Student: The target is an acetyltransferase from Bacillales, with this sequence: MIIRKAIPTDAERLIVLMKHVEESKHMLYEPGERQTTSEQLEKRLTSSSEETVVFVAEEQTDLIGYLFAIGDTVKRKQHSVYLVIGVHQHCRAKGTGTQLLRAVETWAIDKMLHRIELTVLEKNTAAIALYKKMGFIVEGVKRDSICMDGEYANELYMAKLLKHASIQ

The starting nanobody is: QVQLQESGGGLVQAGGSLRLSCAASGSTSNIQAMDWDRQAPGKQRELVATITRNDYTIYADSVKGRFTISRDNAKNTVYLQMNSLKPEDTAVYYCNAQAYGESRSTENYWGQGTQVTVSS

The predicted pose of the binder on its target:
Amino acid sequence: MIIRKAIPTDAERLIVLMKHVEESKHMLYEPGERQTTSEQLEKRLTSSSEETVVFVAEEQTDLIGYLFAIGDTVKRKQHSVYLVIGVHQHCRAKGTGTQLLRAVETWAIDKMLHRIELTVLEKNTAAIALYKKMGFIVEGVKRDSICMDGEYANELYMAKLLKHASIQ
Amino acid sequence: QVQLQESGGGLVQAGGSLRLSCAASGSTSNIQAMDWDRQAPGKQRELVATITRNDYTIYADSVKGRFTISRDNAKNTVYLQMNSLKPEDTAVYYCNAQAYGESRSTENYWGQGTQVTVSS
Repeated sequence: MIIRKAIPTDAERLIVLMKHVEESKHMLYEPGERQTTSEQLEKRLTSSSEETVVFVAEEQTDLIGYLFAIGDTVKRKQHSVYLVIGVHQHCRAKGTGTQLLRAVETWAIDKMLHRIELTVLEKNTAAIALYKKMGFIVEGVKRDSICMDGEYANELYMAKLLKHASIQ
Repeated sequence: QVQLQESGGGLVQAGGSLRLSCAASGSTSNIQAMDWDRQAPGKQRELVATITRNDYTIYADSVKGRFTISRDNAKNTVYLQMNSLKPEDTAVYYCNAQAYGESRSTENYWGQGTQVTVSS
């Protein structure tokens, strides 16, 4: 398994993977809701951005995981990035999420970011366990923020505050 | 910074109960959440329950209705009451504390673990 930054030619395979991950019903989009085309994603990946990065996990020419780190252009929030993570259902026991989170943390520390954050469904206890293992702390409950199959569900706010090497 | 000491593990018959304790000492004022995790032989560690600083609780689906996490702030101690135990609950149970450090970075602290064995 190789963790690397996404390149524009990943777009088609990445869209397929994103749609697959959404079938778990643990992501923001419902199964089938995503309308993003490979051309739209390719254009996004072609654009360079200091505040955003996309990582992919690749195994034997297959994409098996992704992580979007989305920064903010607002000066008061530029110390922080928001994460969206997806792992192929058949690859969740392979440490794919752990490796993606390590990659983004290294990138964030190199960029001198202070904070990485995400939201996660309260019922997604496997993801919550992964994030806590990686040092994310639950900061709060976003009540009734998702409606699924006619029932409201909570999300959790989680974040990790990053440690930087001191300059003596 | 934070030391965690687990106790209360042991051998119990299916259907029985155990209460685990995790006492925190050291720099406990910045603890934001405390968890119980477990690891069965040959399996990955999994979250069992968490309790946040404001008493919000989260449970794994496999233990909902059977396990209860609670906290005694005067003793800096978190408990896991485990009822209606099943052989599938056999694992090493680990306590975890999540805190902000002096540099405002997030820190994880782990206990050594306590064995719970549920016989059929």

Tutor: All structures and outcomes here are model predictions, untested by experiment.

Student: What does Gln32Tyr/Ala33Glu/Ser105Gly do to the nanobody?

Tutor: It is predicted to diminish binding sharply. Originally, Gln32 in CDR1 rests on target Ile137, Ala33 grazes target Lys132, and Ser105 in CDR3 meets target Lys163. The variant cannot be placed reliably, so its contacts are unknown.

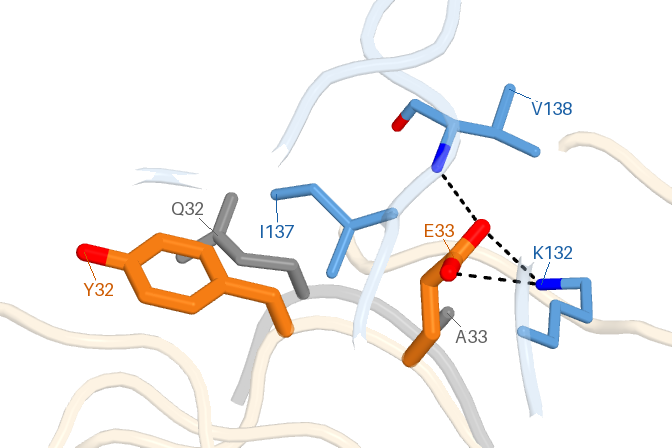
Ala33Glu and Gln32Tyr near target Lys132 and Ile137, with old side chains gray, new ones orange and target residues blue. In every panel, a dashed line is a polar contact in that particular model; the discussion ignores those that don't recur across predictions.

Student: Back on the starting design, what about Ile58Ser/Ser105Asn/Asn108Gly?

Tutor: Predicted affinity decreases greatly, and no dependable pose emerges. Ile58 in CDR2 lies against target Ile128 and Leu156. A small polar serine may cover that hydrophobic patch poorly, though the CDR3 mutations could also contribute.

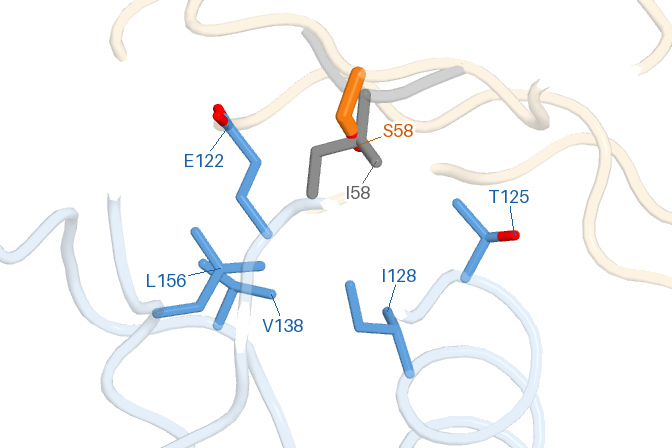
Ile58Ser overlaid on the earlier pose, near target Ile128 and Leu156.

Student: And Tyr56Arg/Ser105Asn/Thr106Asp?

Tutor: It underperforms badly in silico, without a clear placement. Binder Tyr56 normally hydrogen-bonds to target Glu122, while Thr106 bonds to the target backbone at Gly135 and Leu161. Aspartate may be costly to bury in that snug site.

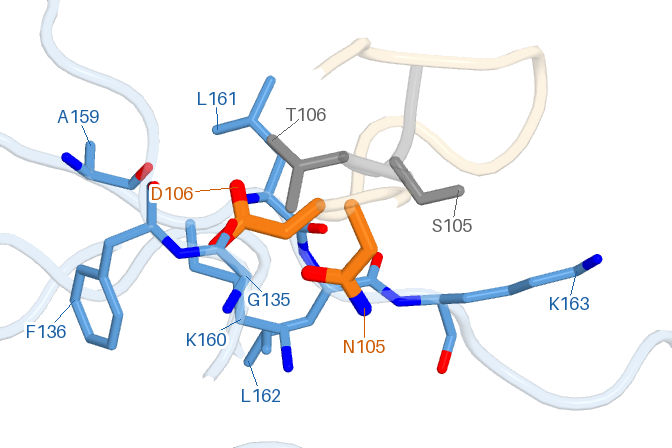
Thr106Asp and Ser105Asn overlaid on the earlier pose, near target Gly135, Leu161 and Lys163.

Student: How does Ala33Phe/Gly101Tyr/Ser103Asp fare?

Tutor: It is a much poorer predicted binder, with no settled pose. The original residues make little or no target contact, so lost interactions hardly explain it. The new rings might crowd the interface or reshape the loops.

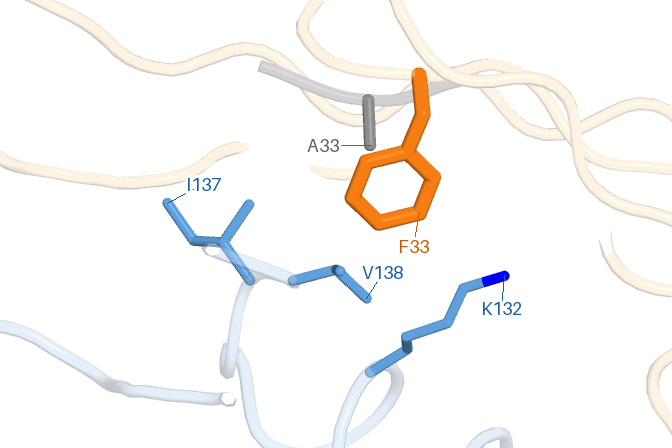
Ala33Phe beside target Lys132, Ile137 and Val138.

Student: What happens with Asp35Gly/Tyr56Trp/Tyr100Asn?

Tutor: This step is computed to be very unfavorable, leaving the pose uncertain. Glycine cannot keep Asp35's salt bridge to target Lys132. Also replaced are the rings of Tyr56, against target Val141 and Leu156, and Tyr100, against target Leu161. Any of these could matter.

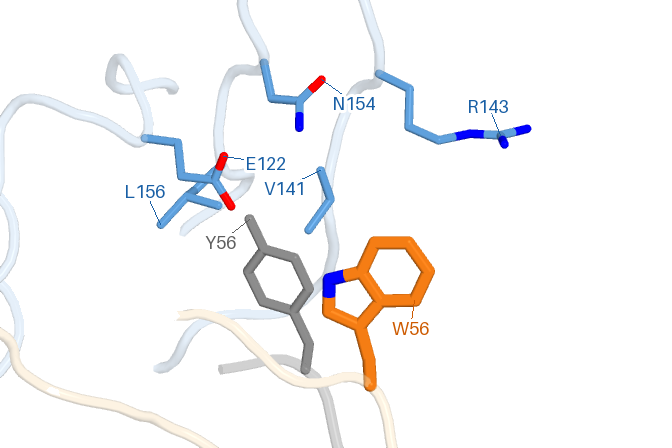
Tyr56Trp near target Glu122, Val141 and Leu156.

Student: And Gln98Thr/Tyr100Val/Asn108Leu, all in CDR3?

Tutor: Predicted affinity decreases steeply, and no reliable complex forms in the model. Gln98 hydrogen-bonds to target Lys132 and to the backbone there and at Phe136. Threonine is probably too short to reach those partners, although its effect is not isolated.

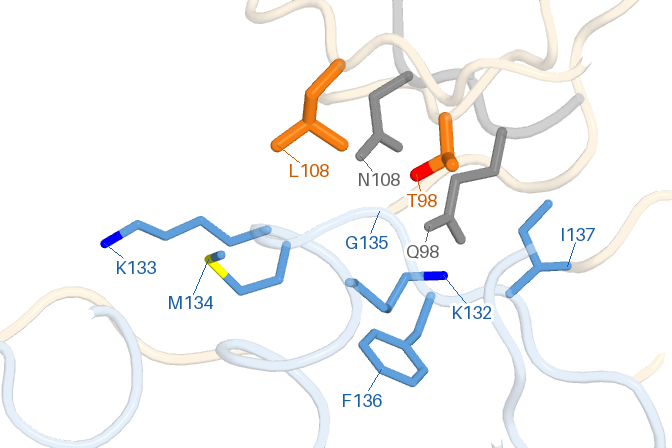
Gln98Thr and Asn108Leu near target Lys132, Gly135 and Phe136.

Student: What about Thr52Asp/Tyr100Asp/Ser105Phe?

Tutor: It is a poorer predicted binder. In a shifted pose, Asp52 pairs with target Lys132, Asp100 pairs with target Lys163, and Phe105 leans on target Glu105. However, binder Asp35 loses its salt bridge and Gln98 loses hydrogen bonds. The new charge pairs apparently do not compensate.

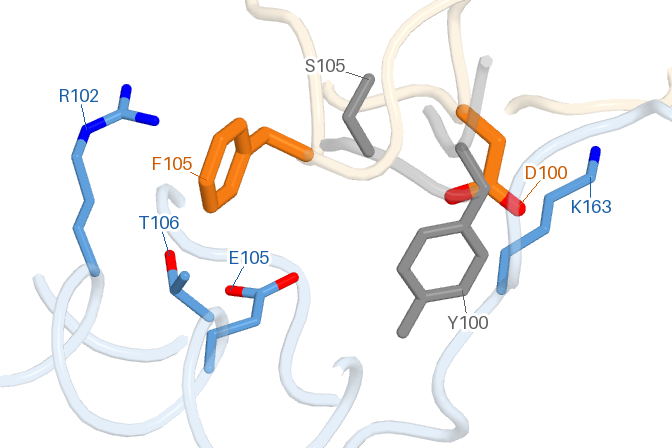
Ser105Phe and Tyr100Asp near target Glu105 and Lys163, with the old binder overlaid on the new pose.

Student: How about Tyr56Pro/Tyr100Phe/Thr106Glu?

Tutor: It is predicted to diminish binding greatly, with no trustworthy placement. Proline cannot supply Tyr56's hydrogen bond to target Glu122. Glutamate brings length and charge where Thr106 nestles against target Ile137, Lys160 and Leu161, plausibly a poor fit.

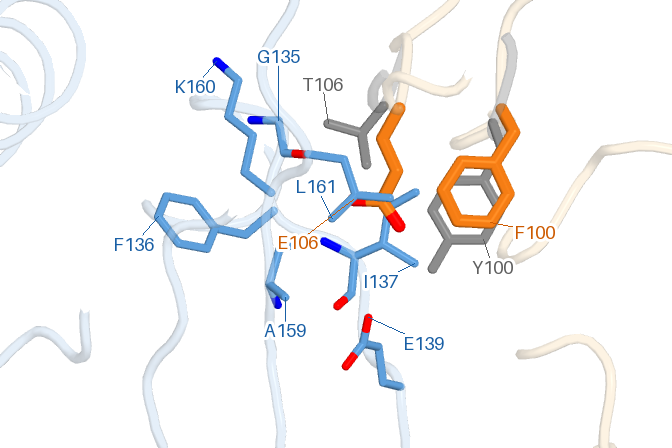
Thr106Glu and Tyr100Phe overlaid on the earlier pose, near target Ile137, Lys160 and Leu161.

Student: What comes of Ile58Tyr/Ser103Thr/Ser105Asp?

Tutor: It underperforms in silico. The nanobody shifts, and Tyr58 takes over hydrogen bonding to target Glu122 from binder Tyr56, exchanging one bond for another. Asp105 ends up near target Glu105, where like charges probably repel.

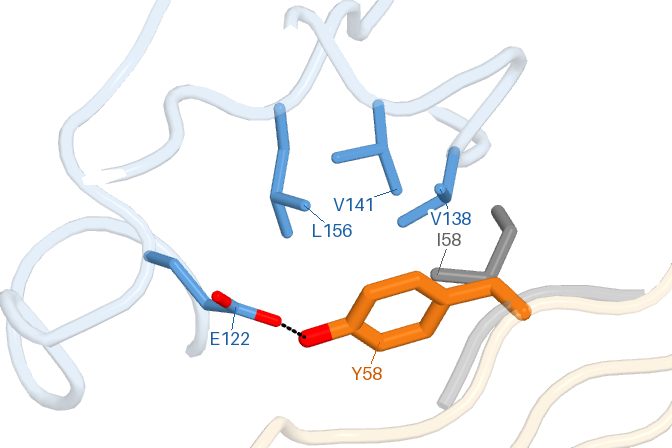
Ile58Tyr near target Glu122, Val141 and Leu156, with the old binder overlaid on the new pose.

Student: And Thr50Gln/Ser105Val/Thr106Phe?

Tutor: That is computed to be strongly unfavorable, and the pose is unresolved. Phenylalanine lacks the hydroxyl that Thr106 offers the target backbone, while glutamine may crowd the spot where Thr50 meets target Lys132.

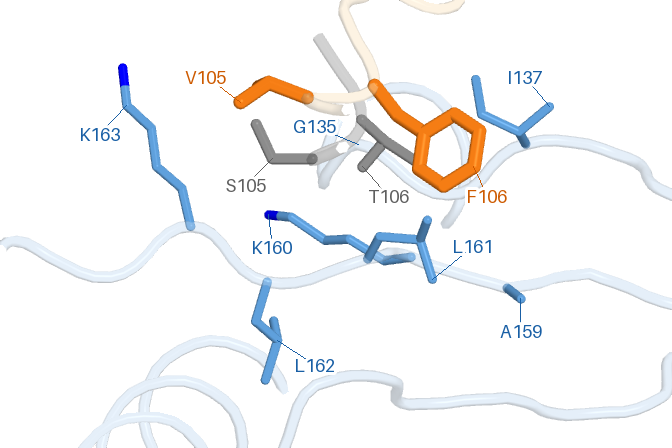
Thr106Phe and Ser105Val near target Gly135, Leu161 and Lys163.

Student: What does Thr52Pro/Ile58Val/Ser105Ala do?

Tutor: Predicted affinity decreases sharply. Pro52 still touches target Val138, and Ala105 target Lys163. Val58 keeps target Ile128 but loses Leu156, Thr106 no longer packs against target Leu161, and Tyr56 gains a hydrogen bond to target Asn154. Looser packing may contribute, but these modest differences do not explain so large a drop.

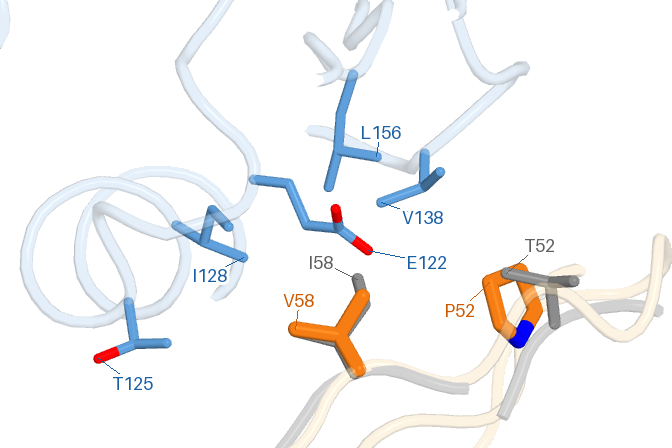
Ile58Val and Thr52Pro near target Ile128, Val138 and Leu156.

Student: How about Thr50Ser/Thr52Gly/Ser103Gly?

Tutor: It is predicted to boost binding and becomes the current lead. Ser50 hydrogen-bonds to target Lys132, which Thr50 only rested against. Gly52 gives up contact with target Val138, and Gly103 a faint touch on target Lys163. The new bond may help, as might freer loops, but this step cannot separate them.

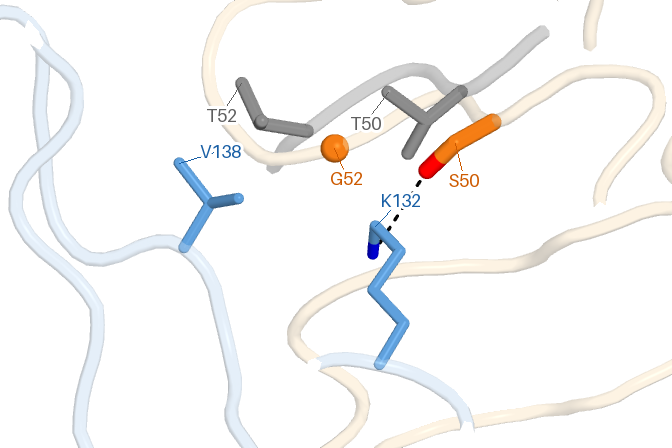
Thr50Ser and Thr52Gly beside target Lys132 and Val138.

Student: On that lead, what does Asp35Tyr/Tyr59Ser/Asn108Trp do?

Tutor: It is a far poorer predicted binder, lacking a credible pose. Asp35's charge pairing with target Lys132 is removed, and tryptophan adds bulk where Asn108 skims target Lys132 and Gly135. Large rings may not fit around that lysine.

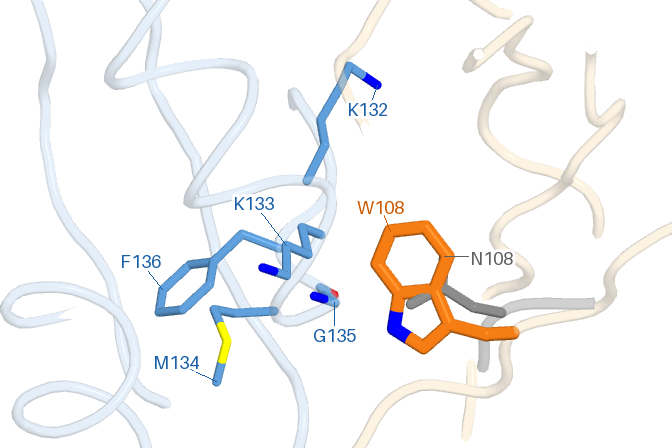
Asn108Trp overlaid on the earlier pose, near target Lys132 and Gly135.

Student: And Asp35Glu/Ala99Val/Thr106Arg?

Tutor: It greatly underperforms the current lead in silico and cannot be positioned with confidence. Glu35 retains the charge but lengthens the reach toward target Lys132. Arg106 would put a long, positive side chain near target Lys160. Either could disturb the fit.

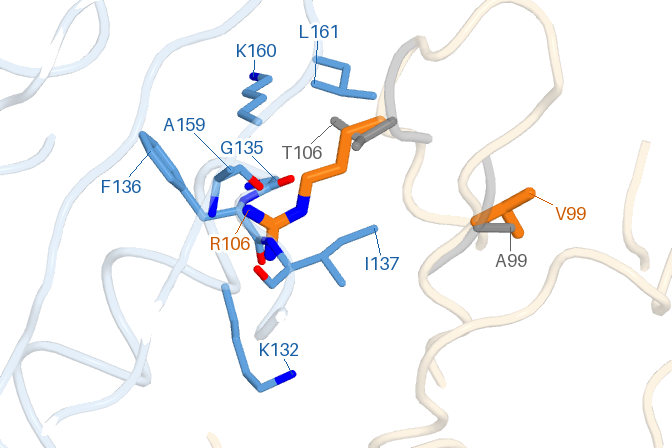
Thr106Arg and Ala99Val overlaid on the earlier pose, near target Ile137, Lys160 and Leu161.

Student: What about Gln32Met/Gly52Thr/Tyr56His?

Tutor: Predicted affinity increases, making this the current lead. Met32 lies against target Glu139, whereas Gln32 met target Ile137. His56, a smaller polar ring, keeps the hydrogen bond to target Glu122 and contact with Val141. The restored Thr52 has no lasting contact.

The pose also shifts: framework Asp37 gains a salt bridge to target Lys132, Ser50 loses its bond there, and framework Leu47 moves onto target Thr125 and Ile128. The gain may reflect this whole rearrangement, since the Asp37 bridge also appears in the poorer Ile58Tyr variant.

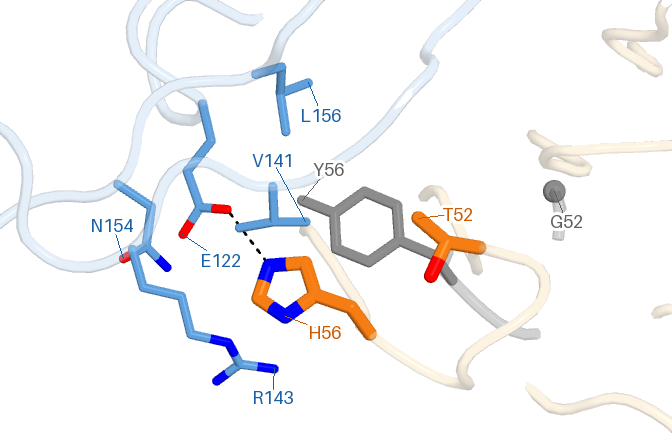
Tyr56His and Gly52Thr with target Glu122, Val141 and Leu156.

Student: From there, how does Ser50Thr/Asn54Gly/Ala99Ser fare?

Tutor: It outperforms the current lead in silico and replaces it. Binder positions 50 and 54 have no persistent target contact before or after, and Ser99, like alanine, only brushes target Ile137. The benefit seems indirect: Asn96 gains a hydrogen bond to target Lys132, and Gln98 now packs against target Val138.

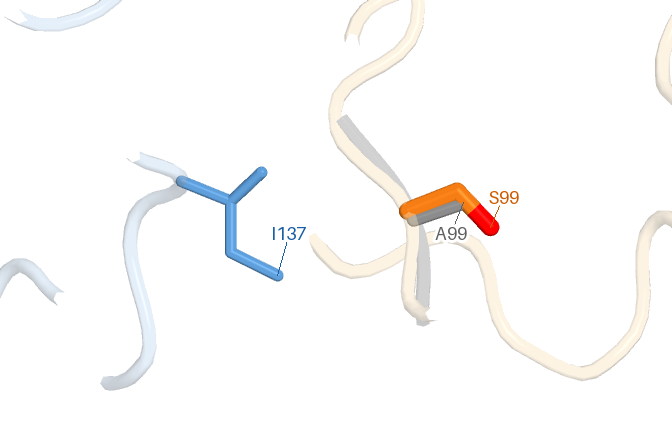
Ala99Ser beside target Ile137.

Student: And Met32Gln/His56Tyr/Arg104Tyr?

Tutor: It is computed to be highly unfavorable, with no dependable pose. Gln32 and Tyr56 are accommodated in the starting design, but may suit the shifted arrangement less well. Alternatively, Arg104 may matter more than its light contact with target His114 and Leu161 suggests.

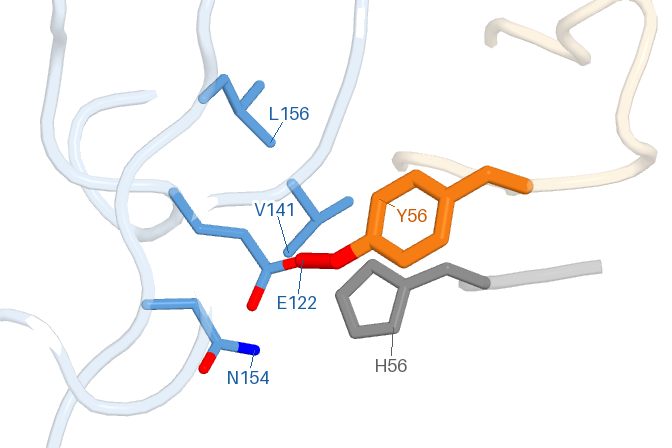
His56Tyr near target Glu122, Val141 and Leu156.

Student: Which design is best overall?

Tutor: The lead produced by Ser50Thr/Asn54Gly/Ala99Ser, a far better predicted binder than the start, with a confidently modelled interface. Positions 50 and 52 are threonine again, leaving Gln32Met/Asn54Gly/Tyr56His/Ala99Ser/Ser103Gly. Its sequence is: QVQLQESGGGLVQAGGSLRLSCAASGSTSNIMAMDWDRQAPGKQRELVATITRGDHTIYADSVKGRFTISRDNAKNTVYLQMNSLKPEDTAVYYCNAQSYGEGRSTENYWGQGTQVTVSS

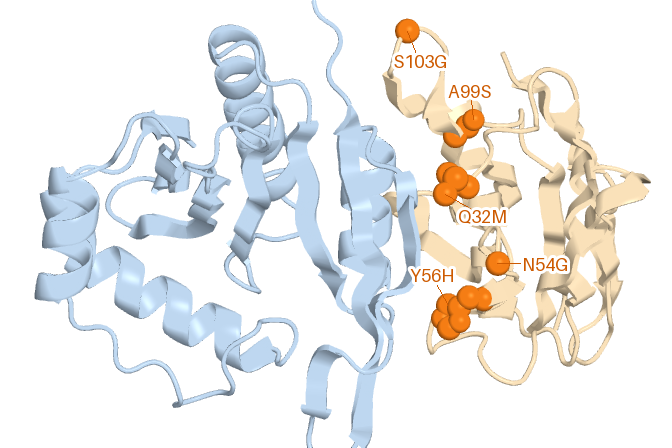
The final complex, with the target pale blue, the binder pale orange and side chains differing from the start as orange spheres.

Student: So what does this target want from a binder?

Tutor: The predictions favor surrounding target Lys132 with acidic and polar partners. Binder Asp35 and Asp37 supply salt bridges, Asn96 and Asn108 hydrogen bonds, and Trp110 packing.

They also favor neutral polar side chains that reach the target's backbone: Gln98 at target Val138, and compact Thr106 at target Gly135 and Leu161. Nearby, aromatic Tyr100 covers target Ile137 and Leu161 and bonds to Glu139, while binder Glu107 pairs with target Lys163. In CDR2, they favor a hydrogen-bonding ring at 56 facing target Glu122, and hydrophobic Ile58 against target Leu156. Framework Leu47 adds nonpolar packing on target Ile128.

The predictions argue against replacing binder Asp35, shortening Gln98 or Ile58, putting charge or bulk at 106, or placing an acid near target Glu105. Every step combines mutations, so these preferences remain inferences. The computed gains all leave the binder's Asp35, Ile58, Gln98, Tyr100 and Thr106 intact and make modest changes around them.